# Shaping a minibinder around a proline

A proline sits just past the end of a helix in the target, an AraC effector-binding domain-containing protein from Paracoccaceae. Aromatic and acidic side chains precede it, and a loop runs on beyond it. A 63-residue minibinder addressed this site with its first and third helices. All structures and binding outcomes here were computed, and none was measured.

Target sequence: MISEVTIHELPKVRLVGLLHRGAYAKLGDTFDRLSAMFEEGALWSYVSDAAAIGHDNPRVTPVDQLRAHACFVVTNEFPMQAPLEEHVYPAGRYAVMEVKGSYDLLSDAYRMLFEEWYPSSGETYRGPAAYEVYLNDPSQVAENDLLTEIRIPLAGGTDAG

Starting binder: MTEAERRARVVDRLDIALDYLLPPEDAERIKAALRARGAEPGTTEADLIELYKRLYREAEARR

Here is the predicted structure of the unmutated complex.
């Protein structure tokens, strides 16, 4: 199930992760490398969720050119270290879409968001790229119970209330 | 705000998303089309939204 788009005020979010090149179906390989780094560095106490940033639209970008980041959401105290890359999403207004079910639904959710909702929304997208947060673990829940939240930063709203 | 200014703001808003949705060649082609249509007197916001959706679908279909 794919929710309607809602607008929320969200706090600052820090994503820390590794660049992934190639098929997004292989993103788990990059998450494995990232997880090994967090285990070796004893960094798990900083982590709340897994997340990803898809930089390229898989419907139009050749698979060998796809770029993403496999990330964890971390606290403000997280100590940055190479080769990790940081992506900071400022506090502010976000368009939010919740997806319950298979990760195969995510392509349709992004299309609905950017092709259908955004043009008619009256809102202005403000970078950085959309990101998705994985709210539960596929090893611990049935596929139909997977929860993913897509978040897109929007301009405005701070002084206007 | 004038109608031309309002149309330009709609075009600017749509242009921002295209860089995340499409390869640069396709994104720039669609932005140019939106800008040209937005400059035409009588064009409505709905006209621009429909053009955005059509050109986006056409770019995907070419893949």

At each step, a script changed binder residues in the best design so far.

## Step 1: I16L and K53E

I16, in helix 1, rested against target Y125, while K53, in helix 3, touched target P119 and formed a salt bridge with E116. The variant's predicted affinity came out far behind that of the starting design. No reliable pose emerged. Placing a negative charge beside E116 may have contributed.

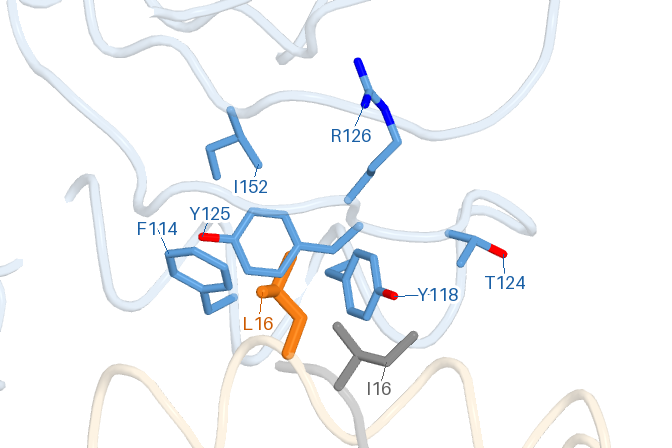
I16L, overlaid on the earlier pose near target Y118 and Y125, with the old side chain gray, the new one orange and target residues blue. Here and below, any dashes link polar atoms that lie close in one sampled model; only those that persist from model to model count as bonds in the text.

## Step 2: R13S and L21M

In helix 1, R13 hydrogen-bonded to the target backbone at Y118, P119 and E123, and L21 touched target F114 and bonded to N57 through its own backbone. With both changes, predicted binding was much poorer. The binder's position became uncertain, perhaps because serine lacks arginine's reach.

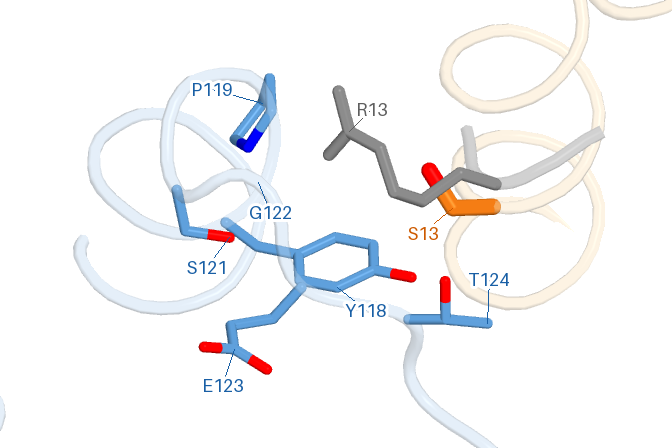
R13S beside target Y118, P119 and E123.

## Step 3: L14Y and Y52L

L14 and Y52 met target P119 from helices 1 and 3, and Y52 also hydrogen-bonded to the target's F114 backbone. Swapping in this pair left a much weaker predicted binder, with no dependable pose. Leucine may have covered the proline less well than an aromatic ring, or Y14 may have crowded it.

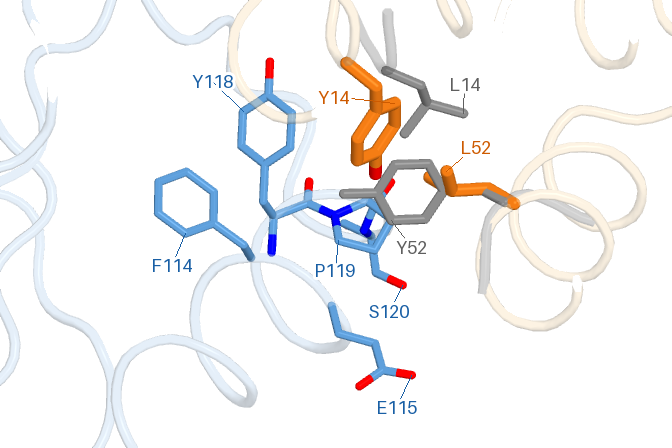
Y52L and L14Y, overlaid on the earlier pose near target F114 and P119.

## Step 4: L22I, I49M and K53D

L22, in a binder loop, touched target V60. I49, in helix 3, lay against target P119, and K53 paired with E116. Modelled affinity fell far behind, and no pose could be trusted. An acid again faced E116, although either hydrophobic change could also have mattered.

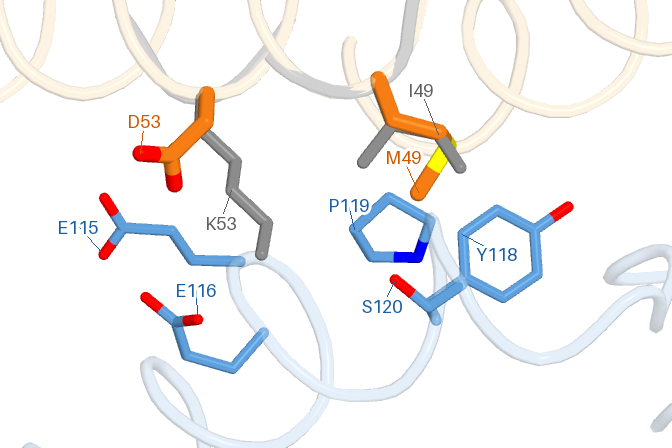
K53D and I49M, overlaid on the earlier pose near target E116 and P119.

## Step 5: E60K and R63Y

E60, late in helix 3, formed a salt bridge with target R59, and both it and the terminal R63 touched target V60. These changes made predicted binding poorer. K60 paired with target E115 but approached the positive R111, while Y63 found no lasting contact. The pose shifted, bringing binder Y20 onto target N57 and Y110 as L21 lost its bond to N57. The new salt bridge apparently did not repay the lost one and the repulsion.

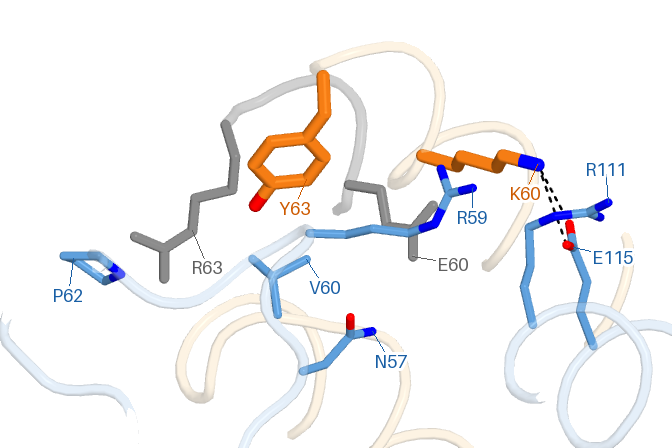
E60K and R63Y near target R59, V60, R111 and E115.

## Step 6: R13M and L21Q

R13 bonded to the target backbone around P119, and L21 lay against target F114. Replacing both gave a far weaker binder in the prediction, without a credible pose. Methionine is long but cannot donate arginine's hydrogen bonds, and glutamine probably suited the aromatic surface poorly.

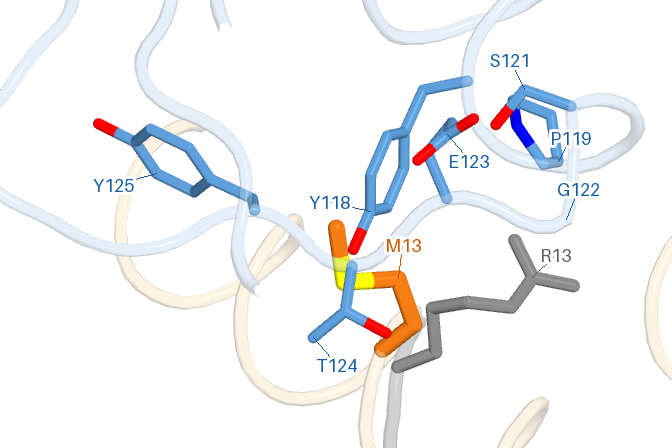
R13M, overlaid on the earlier pose near target Y118, P119 and E123.

## Step 7: L21V, Y56Q and E60P

L21 touched target F114, Y56 in helix 3 rested on target E115, and E60 paired with target R59. Computed affinity came out far behind, and the placement was unresolved. Proline may have disrupted the end of helix 3, while the other changes reduced the surface available for packing.

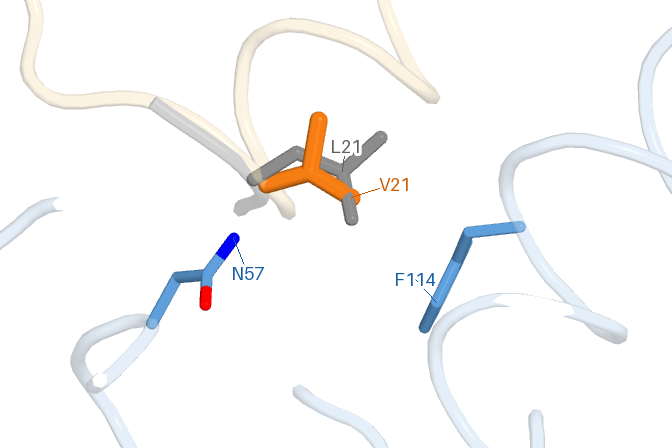
L21V, overlaid on the earlier pose near target N57 and F114.

## Step 8: Y52L and K53Y

Both neighbors touched target P119, with Y52 bonded to the target's F114 backbone and K53 paired with E116. Once they were changed, binding was expected to be much poorer. No convincing pose remained, suggesting that a ring at 53 could not make up for the lost ring and charge.

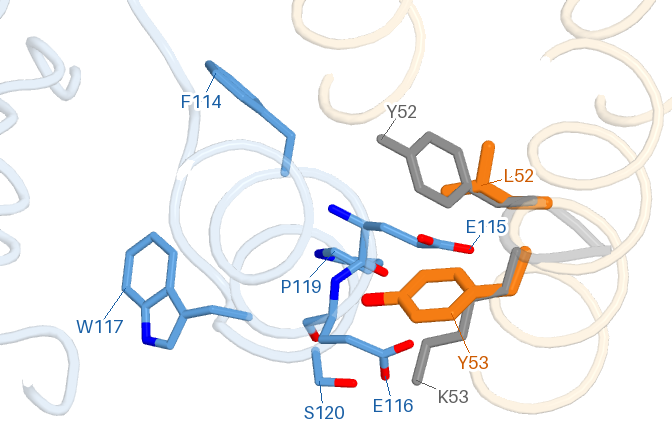
K53Y and Y52L, overlaid on the earlier pose near target E116 and P119.

## Step 9: L14K and Y56I

L14 lay against target P119, and Y56 against target E115. Swapping in lysine and isoleucine left a much weaker predicted binder that could not be reliably placed. A charge beside the nonpolar proline, or the loss of a flat ring over E115, might have been responsible.

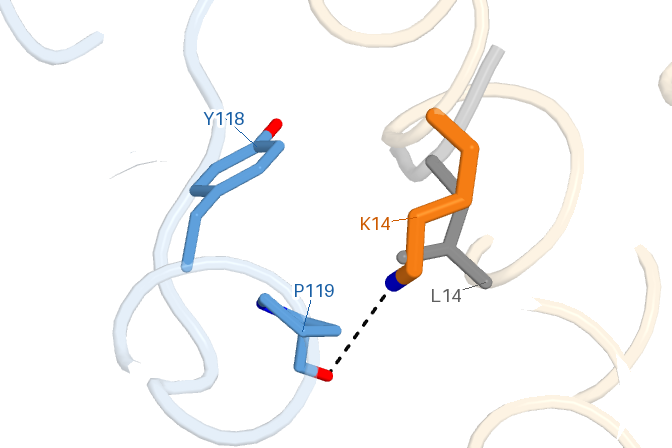
L14K beside target Y118 and P119.

## Step 10: L14V, Y52F and Y56H

L14 and Y52 flanked target P119, Y52 bonded to the target's F114 backbone, and Y56 covered target E115. Set against the starting design, predicted affinity came out far ahead, and this became the best design so far.

V14 made no persistent contact. F52, lacking the hydroxyl, packed against target E115 and P119, and H56 hydrogen-bonded to E115. Binder R13 gave up its contacts with target E123 but gained a salt bridge to D159, which binder M1 also touched. Smaller side chains may have let the helices settle more favorably, though no single change could be credited.

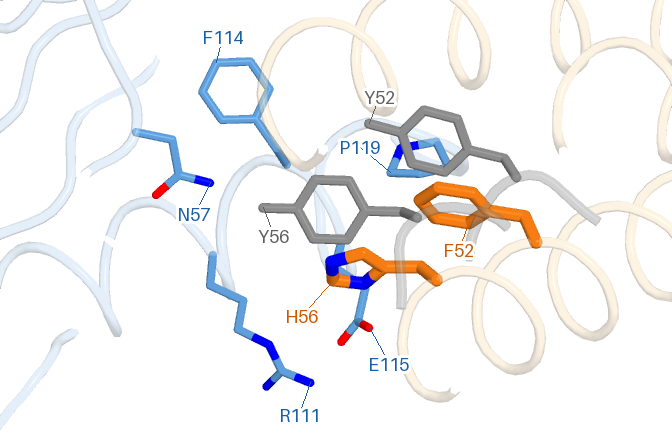
Y52F and Y56H near target F114, E115 and P119.

## Step 11: F52Y and R63A

F52 packed against target E115 and P119, and R63 touched target V60. With these changes, modelled binding was much poorer than for the step 10 design, and no firm pose was found. The restored hydroxyl may no longer have fitted, but shortening R63 could also explain the loss.

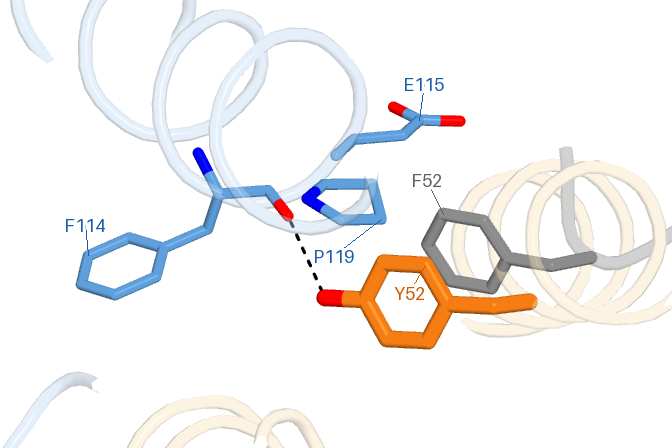
F52Y beside target F114, E115 and P119.

## Step 12: I49L, E60R and R63I

I49 touched target P119 and S120, E60 now paired with target R59 and R111, and R63 met target V60. These swaps produced a far weaker predicted binder of uncertain position. A third arginine beside the target's two probably brought repulsion, echoing E60K.

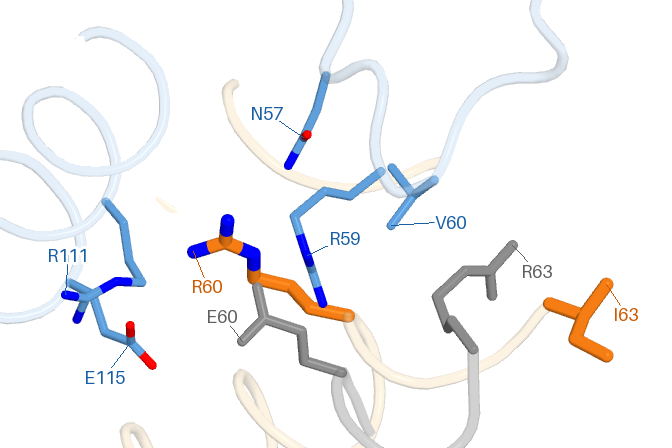
E60R and R63I near target R59, V60 and R111.

## Step 13: R13N, P23W and I49Y

R13 linked the target's P119 backbone to D159, P23 in the binder loop touched target V60, and I49 met target P119 and S120. Predicted affinity came out far behind, with no trustworthy pose. Asparagine could not supply the salt bridge, and the two large rings may have crowded the interface.

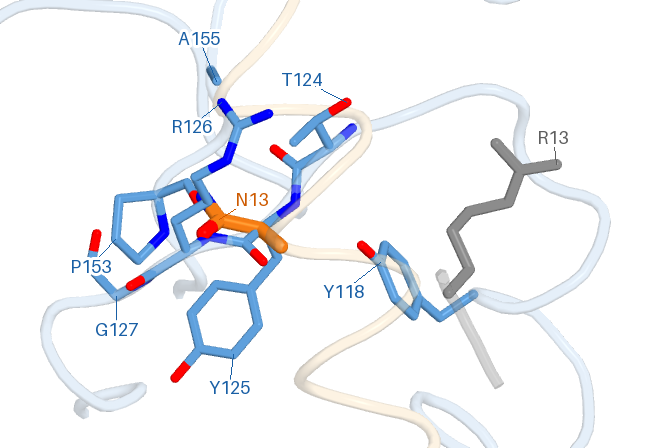
R13N, overlaid on the earlier pose near target Y118, T124 and Y125.

## Step 14: I16V and K53R

I16 lay against target Y118 and Y125, and K53 formed its salt bridge with target E116. With both changes, predicted binding was better, making this the best design so far. V16 still met both tyrosines, while R53 hydrogen-bonded to the target backbone at E115 and E116, and binder R57 stopped packing against E115. Arginine's branched tip plausibly suited the carbonyls exposed at the helix end, although valine's share was not separated.

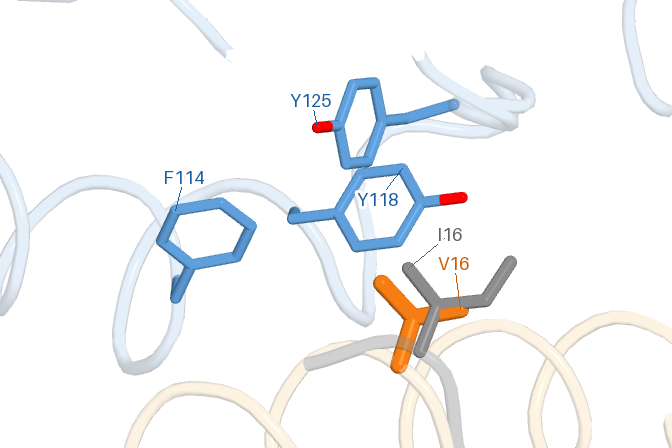
I16V beside target F114, Y118 and Y125.

## Step 15: A17S and H56Y

A17, in helix 1, touched target F114, and H56 hydrogen-bonded to target E115. Swapping in this pair gave a stronger predicted binder than step 14, and it was carried forward. S17 kept the packing and added a hydrogen bond to the F114 backbone. Y56 packed against E115 without histidine's bond, and binder E60 lost its salt bridge to target R111. Serine may have helped by satisfying the backbone that Y52 once held. The return to tyrosine suggested that H56 was not essential.

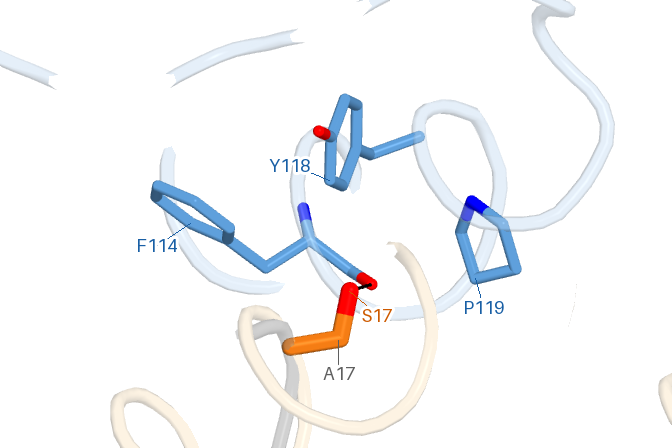
A17S beside target F114, Y118 and P119.

## Step 16: R13E and R53N

R13 bonded to the target backbone at Y118 and P119 and paired with D159, while R53 bonded to the target's E116 backbone. Computed affinity fell far behind that of the step 15 design, and the pose was indeterminate. Glutamate would likely have repelled D159, and asparagine may have been too short to reach E116.

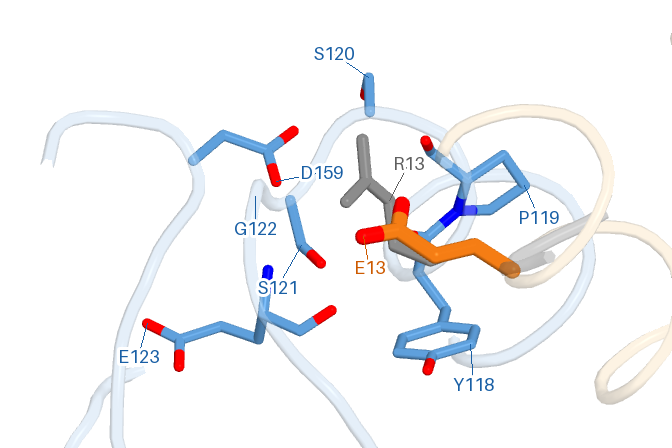
R13E, overlaid on the earlier pose near target Y118, P119 and D159.

## Step 17: L21F and R53K

L21 nestled among target R111, F114 and E115, and R53 held the target's E116 backbone. With these changes, binding was predicted to be much poorer, and no secure pose appeared. Lysine had been tolerated earlier, so crowding by phenylalanine was the likelier cause, though it was never tested alone.

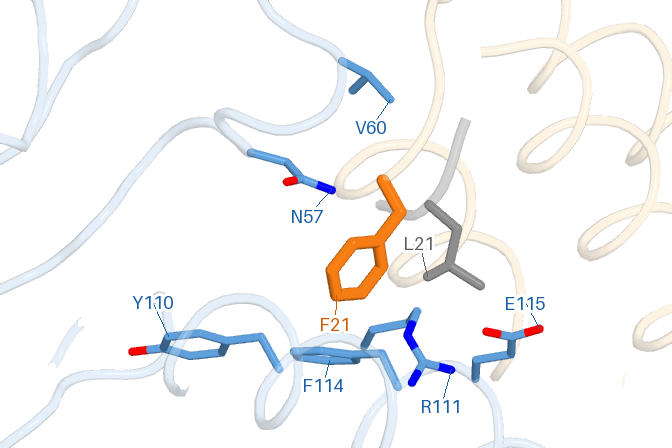
L21F among target R111, F114 and E115.

## What the target wants

The step 15 design was the best overall. It carried L14V, I16V, A17S, Y52F and K53R, had a confidently modelled interface, and was predicted to bind far better than the start.

Final binder: MTEAERRARVVDRVDVSLDYLLPPEDAERIKAALRARGAEPGTTEADLIELFRRLYREAEARR

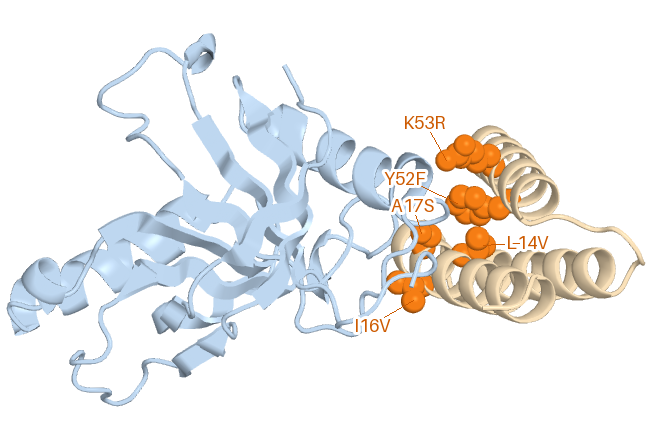
The final complex, with the target pale blue, the binder pale orange and side chains that differ from the start as orange spheres.

The predictions favored hydrophobic cover for target P119 from binder I49 and F52, flanked by arginines at 13 and 53 that bonded to the target backbone. Binder R13 and R9 also paired with target D159. Along helix 1, they favored compact residues at 14, 16 and 17, with V16 against the target's tyrosines and S17 bonded to its F114 backbone, followed by Y20 and L21 packing on F114. In helix 3, they favored a ring at 56 over target E115 and an acid at 60 facing target R59.

Because changes always came in groups, these preferences remained inferences. The predictions argued against replacing R13 or L21, removing the ring at 52 or 56, or putting an acid at 53 or a positive charge at 60.